# Binder design against a Paenibacillus copper amine oxidase-like domain

A loop leucine, surrounded by binder side chains, marks this site on the copper amine oxidase-like N-terminal domain-containing protein from Paenibacillus. Nearby strands carry aromatic residues and a methionine, with acidic residues around them. The binder is a 63-residue minibinder that meets this surface mainly through its strands.

Target sequence: MKDEQGNAVLSITYEGNTYLPVRAVAGALKVAVDYDAATAIVLLGEKVEGVSIAGEEYDAGNYLTSDPRRTTFKDKDYKEVLYNKTKTDTEDGAGSFMLVPDKIYQKLYLQVAALDQDAEVSIYESGSLKLLKETKVLAQDGMATIEADIGGISEIYVEVHSKGGGFVIPLSTSYYQ

Starting binder: EIYFYYDDKERKIKGEVSSEFSIFQRKDGSIIIVFRVKADGKIYLAQARIKDGKVKQAVRLLN

Co-folded model of the target and the binder:
């Protein structure tokens, strides 16, 4: 089965019947969130080159938080971050989110710190699932910056995985250029 | 048993959802779901975009 552009159509078939996963769709509809975007710029005393990703759409499902206990890393308060951390060594302190550069920019500079255990970060073009960048962030390296070429790309999907650990992604110091 | 289509000319691959869903709602009303499917000893990343009753998808072999 294909759409009008020849892309494969994903469906779930069970005993001759085609289903969408209703729980996942229902969950998505509940996450239609109201999110006042725009305090992105006020990190006193810091300049961010380019356009920050703080203006993108995030919610609790992306682990968005402004809680100072989670937004402070190595004595710097980033004000607004994506943050997840597991307490068990067998669970994944994982996260995911989307970015919409709309083909405007050439580069993404994403800041990531791994918490307790190293993190794997994968950046894909949404839609095609073309891999744009895959890298490991070491817990010992503090706040790292990942550079990815995003020229011509309108929509990006990012995954972070940190088995037994977690991650912090500041929104105001991560940016397009 | 979960099947996804790999290619227009292709085989239907019997697979099993092997991760939680990452779910996003876009401003144009589309819903995007990303998840993993295990099939034939391989793991795929799958994305579905759902809008107005239409589904567009992509898959990528991870290993």
């Amino acid at each position: 089965m294909k759409d009008e552009q020849g892309n494969a159509v994903l469906s779930i078939t069970y005993e001759g019947n085609t289903y969408l996963p209703v729980r996942a769709v229902a969950g998505a509809l509940k996450v239609a969130v109201d999110y006042d975007a725009a305090t992105a710029i006020v990190l006193l005393g810091e300049k961010v080159e380019g356009v920050s990703i703080a203006g993108e759409e995030y919610d609790a499902g992306n682990y968005l938080t402004s809680d100072p206990r989670r937004t402070t890393f190595k004595d710097k308060d980033y004000k607004e971050v994506l943050y997840n951390k597991t307490k068990t060594d067998t669970e994944d302190g994982a996260g995911s989110f989307m970015l919409v550069p709309d083909k405007i920019y050439q580069k993404l500079y994403l800041q990531v710190a791994a918490l307790d255990q190293d993190a794997e970060v994968s950046i894909y073009e949404s839609g095609s699932l073309k891999l744009l960048k895959e890298t490991k962030v070491l817990a010992q390296d503090g706040m790292a910056t990942i550079e990815a070429d995003i020229g011509g790309i309108s929509e990006i999907y990012v995954e972070v995985h940190s088995k037994g650990g977690g991650f912090v992604i500041p929104l105001s110091t991560s940016y397009y250029q | 048993e979960i099947y996804f289509y790999y290619d227009d000319k292709e085989r239907k691959i019997k697979g099993e959802v092997s991760s939680e869903f990452s779910i996003f709602q876009r401003k144009d009303g589309s819903i995007i779901i990303v998840f993993r499917v295990k099939a034939d000893g391989k793991i795929y990343l799958a994305q579905a975009r759902i809008k107005d009753g239409k589904v567009k998808q992509a898959v990528r072999l991870l290993n």

All structures and binding changes here are computed, with nothing measured in the lab. Each trial makes replacements in the template, the best binder so far, and only a predicted improvement is carried forward. Replacements come in pairs, so their individual effects are inferred.

## 1. Q25F + I43T

Binder Q25 only grazes target A28, L29 and E57, and I43 has no lasting contact. The variant is predicted to gain affinity and becomes the template. In a shifted pose, the F25 backbone hydrogen-bonds to target D59 and binder R26 packs against target E155, while T43 makes no stable contact. Since the new bond uses the backbone, the benefit may lie in how the strand sits.

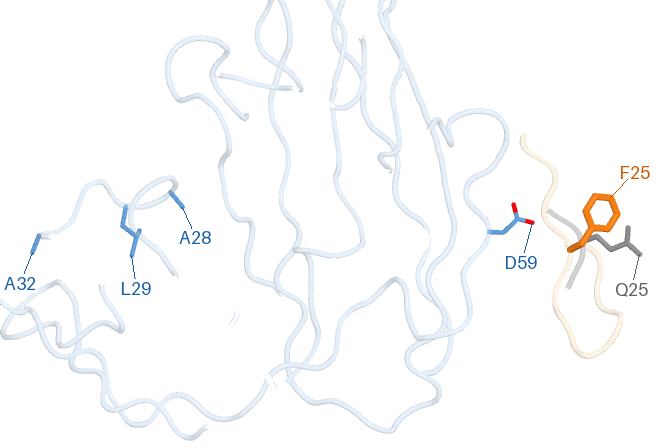
Q25F near target A28, L29, A32 and D59, with the old side chain gray, the new one orange and target residues blue. Dashes in these pictures mark polar contacts in a single prediction; the description keeps to bonds found in a majority of the models.

## 2. K27H + Q47R

Binder K27 rests against target E57 and bonds to it through its backbone. Q47 hydrogen-bonds to target S126 and the G127 backbone and touches L129. The modelled interaction is weaker than the template's. R47 keeps S126 and adds a salt bridge to target E155, but the pose moves and the hydrogen bonds to G127 and E57 disappear. The added charge pair apparently does not repay those losses.

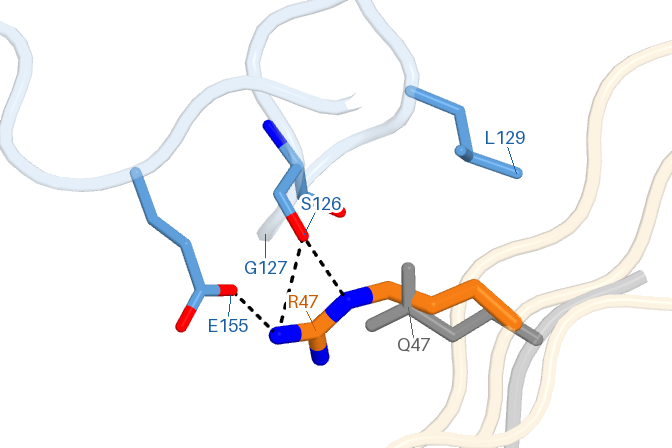
Q47R with target S126, G127, L129 and E155.

## 3. F24N + R49K

Binder F24 lies against target D59, S96, F97, M98 and Y157, and R49 forms a salt bridge with target E155. The variant's interface is predicted to bind far worse. K49 preserves the bridge, but N24 reaches only M98 in the altered pose. A small polar amide probably cannot cover this largely hydrophobic patch.

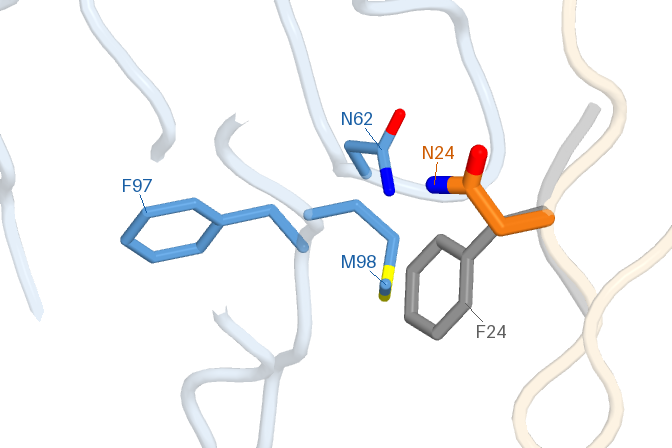
F24N with target N62, F97 and M98.

## 4. R49H + R60W

Binder R49 pairs with target E155, while R60 lies along target Y124 and L129 and hydrogen-bonds to the L129 backbone. The binder is expected to bind much less tightly. It repositions, with H49 losing the bridge and W60 merely brushing L129. Both rings lack arginine's flexible reach and dependable charge, which may explain the loss.

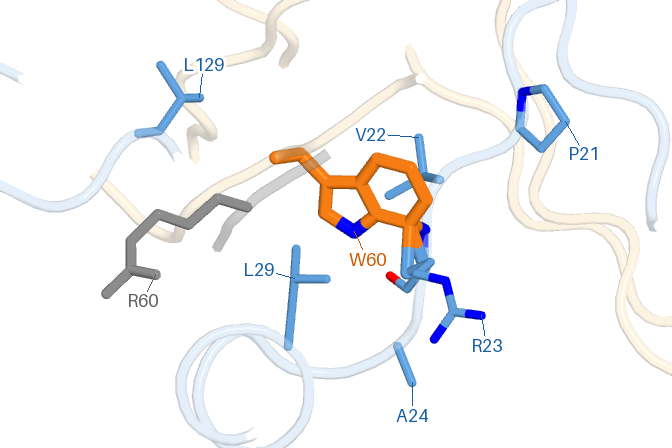
R60W with target P21, V22, R23, A24, L29 and L129.

## 5. V34I + K38L

Binder V34 touches target Y157, and K38 has no persistent contact. Predictions leave this variant about as able to bind as the template, which is retained. Despite a change of pose, I34 still meets Y157 and L38 stays uninvolved. Either branched hydrophobic side chain seems adequate at position 34.

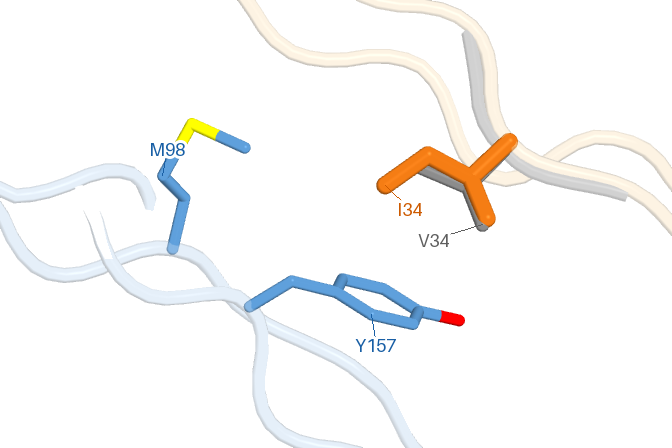
V34I with target M98 and Y157.

## 6. R26I + R49K

Binder R26 packs against target V100 and forms salt bridges with E57 and E155, the latter shared with R49. The binder is predicted to attach less firmly. K49 keeps its bridge, but I26 touches only target M98, and the shifted pose brings binder D28 near the similarly charged E155. Removing a positive charge from this acidic area is the likely cost.

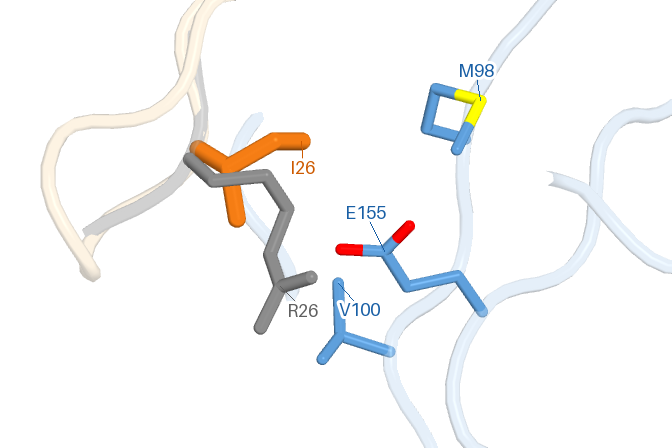
R26I with target M98, V100 and E155.

## 7. F24Y + K27E

Binder F24 covers the patch around target M98, and K27 contacts target E57. The variant loses a great deal of predicted affinity. Y24 keeps much of the packing and hydrogen-bonds to target S96, but E27 has no stable partner. As the pose changes, binder F25 loses its bond to D59 and R26 its bridge to E57. Repulsion between E27 and the target's acidic loop is plausible, though the added hydroxyl may contribute.

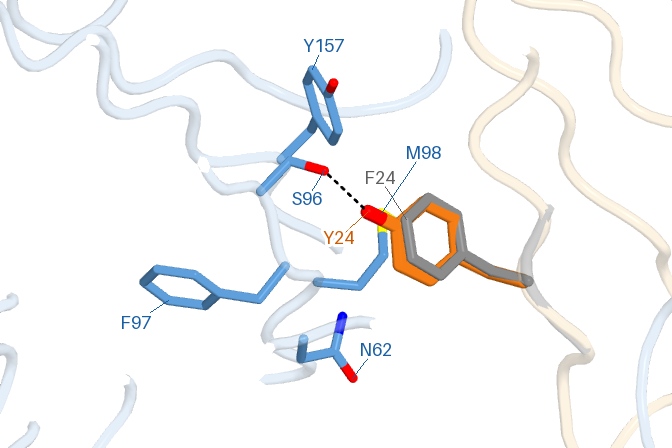
F24Y with target N62, S96, F97, M98 and Y157.

## 8. F24P + R26G

Binder F24 supplies broad packing around target M98, and R26 bridges target E57 and E155. The computed interaction is far weaker than the template's. P24 and G26 only skim target D59, and the displaced binder loses its hydrogen bonds to S96 and D59. Besides removing large side chains, proline and glycine probably destabilize the strand.

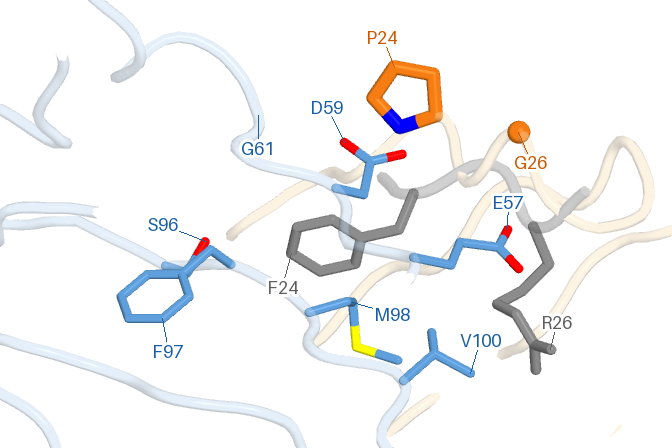
F24P + R26G with target E57, D59, G61, S96, F97, M98 and V100.

## 9. R26Y + K27N

Binder R26 and K27 both engage target E57, with R26 also reaching V100 and E155. The modelled interface binds much worse. Y26 hydrogen-bonds to E155, N27 scarcely reaches E57, and the pose shifts, breaking binder F25's bond to target D59. A neutral hydroxyl seems a poor substitute for a charge between two glutamates.

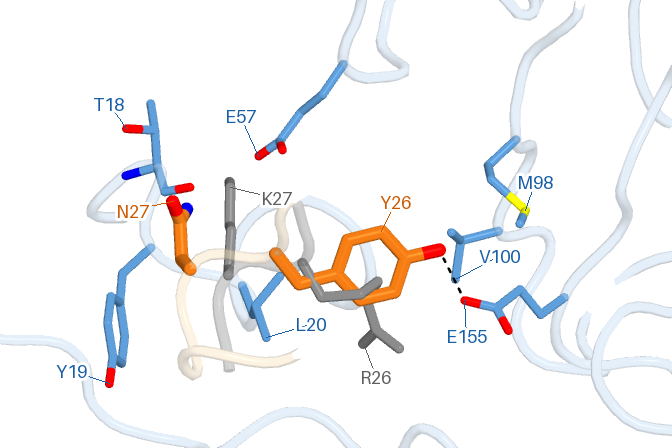
R26Y + K27N with target T18, Y19, L20, E57, M98, V100 and E155.

## 10. F24M + F25K

Binder F24 sits against target F97, M98 and Y157, among others, while F25 makes the backbone bond to target D59. Much looser binding is expected. M24 settles against target Y58, D59, M98 and V100, leaving F97 and Y157. The D59 bond and binder K27's hold on E57 are lost. Binder R26 finds target D102 and R36 finds H161, but these contacts apparently cannot make up for the displaced strand.

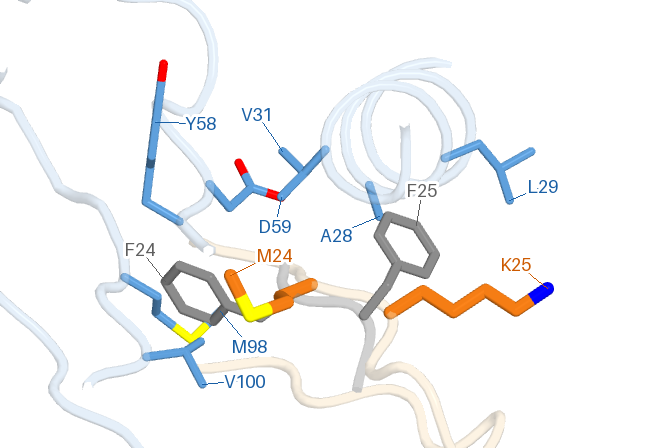
F24M + F25K with target A28, L29, V31, Y58, D59, M98 and V100.

## 11. R49Y + R60H

Binder R49 bridges to target E155, and R60 both packs and hydrogen-bonds at target L129. The variant is predicted to be far less able to bind. Y49 has no lasting partner, while H60 retains packing with Y124 and L129 without the hydrogen bond. The pose also moves, loosening contacts at binder F25 and R26. As in trial 4, the arginines' polar interactions appear to matter.

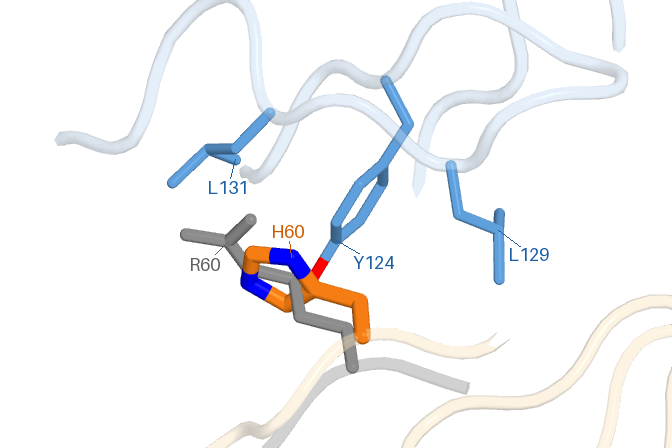
R60H with target Y124, L129 and L131.

## 12. K27E + L62P

Binder K27 lies against target E57, and L62 just grazes target Y124. In the prediction, the binder attaches much less firmly. The shifted pose leaves E27 beside E57, like charges together, without the backbone bond, and P62 makes no stable contact. Charge repulsion would fit trial 7 too, although proline may also disturb its own strand.

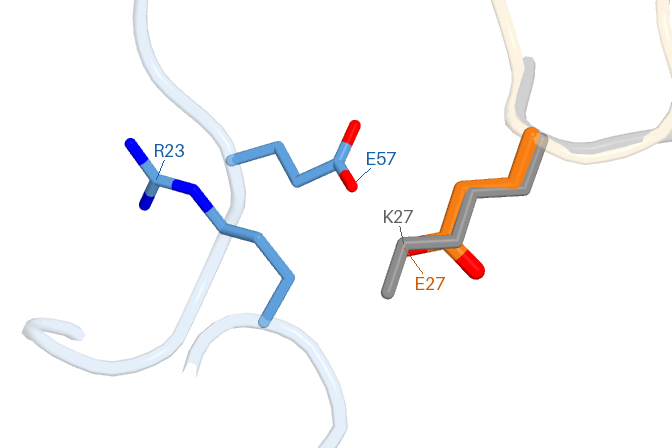
K27E with target R23 and E57.

## 13. S22E + R60K

Binder S22 hydrogen-bonds to target S96, and R60 to the target L129 backbone. Predicted affinity falls. E22 keeps the S96 bond, and K60 still packs with Y124 and L129, but lacks the backbone bond. Binder R26 also loses its packing against E155 as the pose moves. Arginine's hydrogen bonding may be missed, or another acid may be unwelcome on this acidic face.

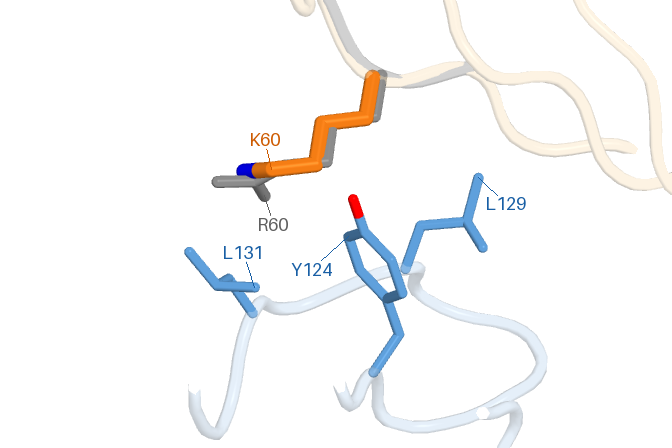
R60K with target Y124, L129 and L131.

## 14. K14Y + S22Q

Binder K14 has no persistent contact, and S22 hydrogen-bonds to target S96. The predicted interaction is stronger than the template's, so this variant takes its place. Q22 keeps the S96 bond, Y14 makes no stable contact, and binder R60 gains packing against target L131. Neither replaced position gains a partner, so the contacts do not clearly explain the improvement.

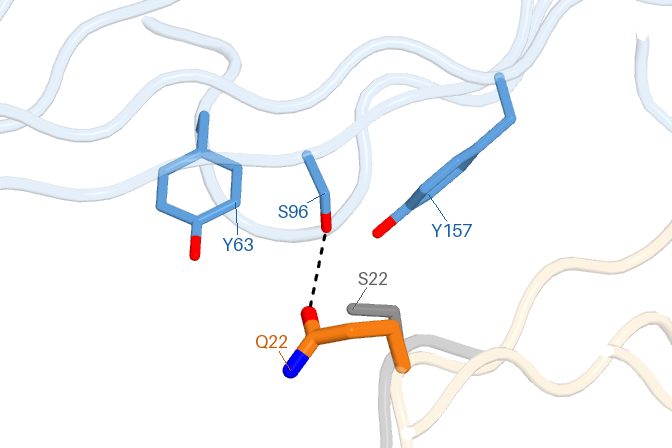
S22Q with target Y63, S96 and Y157.

## 15. L45M + Q47I

Binder L45 packs against target Y124 and L129, while Q47 hydrogen-bonds to target S126 and G127. This interface is computed to bind worse. M45 extends to target Y157, but I47 offers only packing with S126 and L129, and binder A58 loses touch with L129. As in trial 2, the G127 bond is gone, suggesting that glutamine's amide suits this loop.

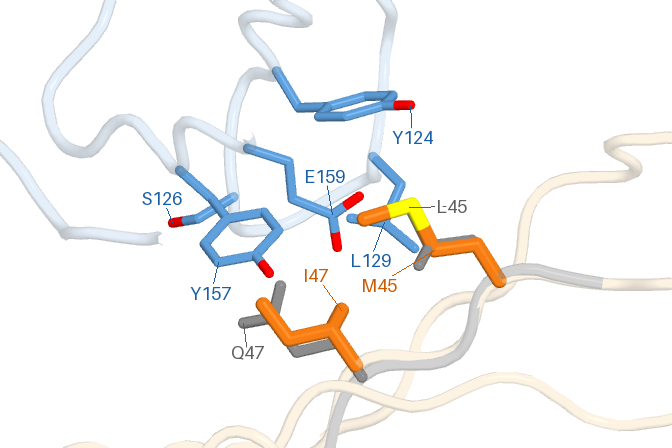
L45M + Q47I with target Y124, S126, L129, Y157 and E159.

## 16. I32D + A46I

Binder I32 rests on target M98, and A46 lightly touches target L129. The binder is expected to bind far less tightly. I46 remains marginal, while D32 gives up M98 and sits near target E155. The pose changes, breaking binder F25's bond to D59 and R26's bridge to E57. Lost hydrophobic packing and charge repulsion are the likely causes.

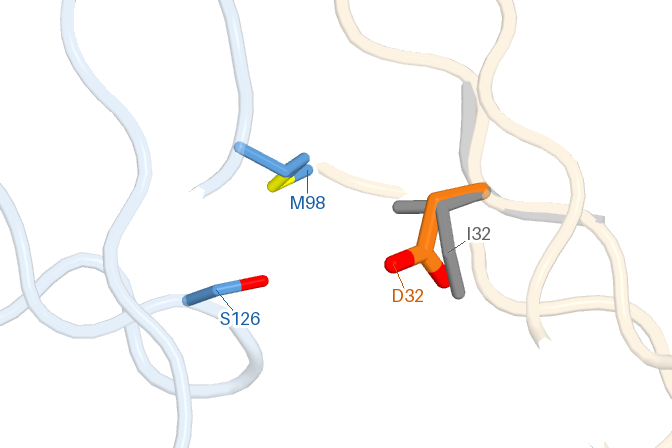
I32D with target M98 and S126.

## 17. R26L + V59L

Binder R26 links target E57 and E155, and V59 brushes target S128 and L129. The modelled variant is much less able to bind. L59 stays peripheral, and L26 packs against target M98 and E155 without salt bridges. The shifted binder loses backbone bonds to E57 and D59, and its D28 approaches E155. As with isoleucine, packing seems unable to replace the charge.

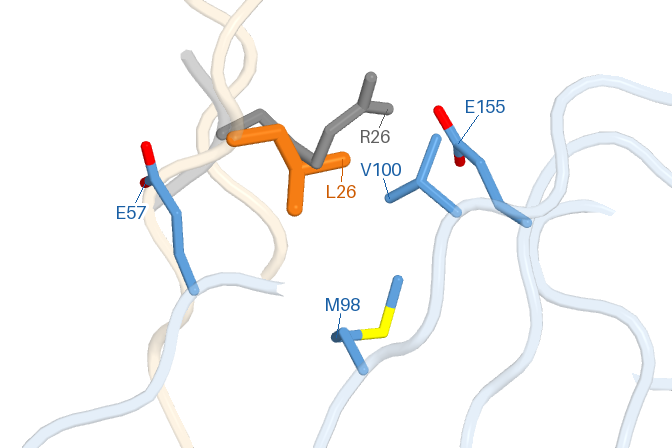
R26L with target E57, M98, V100 and E155.

## What the target wants

The best design comes from trial 14 and carries K14Y + S22Q + Q25F + I43T. It is predicted to bind far better than the starting binder, with a confidently modelled interface.

Final binder: EIYFYYDDKERKIYGEVSSEFQIFFRKDGSIIIVFRVKADGKTYLAQARIKDGKVKQAVRLLN

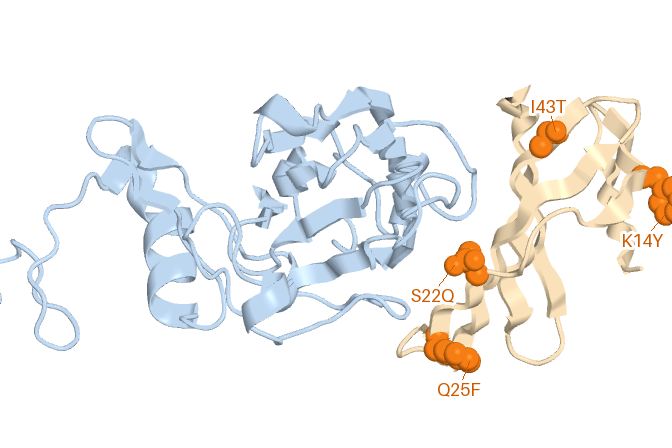
The final complex, with the target pale blue, the binder pale orange and side chains that differ from the start as orange spheres.

The predictions favor a hydrophobic center: binder F24 against target F97, M98 and Y157, I32 against M98, and valine or isoleucine at position 34 against Y157. Around it they favor positive charges, with binder R26 between target E57 and E155, R49 at E155, and the untested R36 at E159. Lysine at 49 keeps the bridge but appears only in variants predicted to be weaker.

At the target's L129 loop, the favored binder combines packing from L45, A58 and R60 with Q47's hydrogen bonds to S126 and G127. Binder Q22 bonds to target S96, and the backbones of F25 and K27 hold target D59 and E57.

The predictions argue against acids at binder positions 27 and 32, neutral residues at 26, rings at 49 and 60, and replacing F24. A new contact is unlikely to help if the binder must give up its backbone bonds to the acidic loop to make it.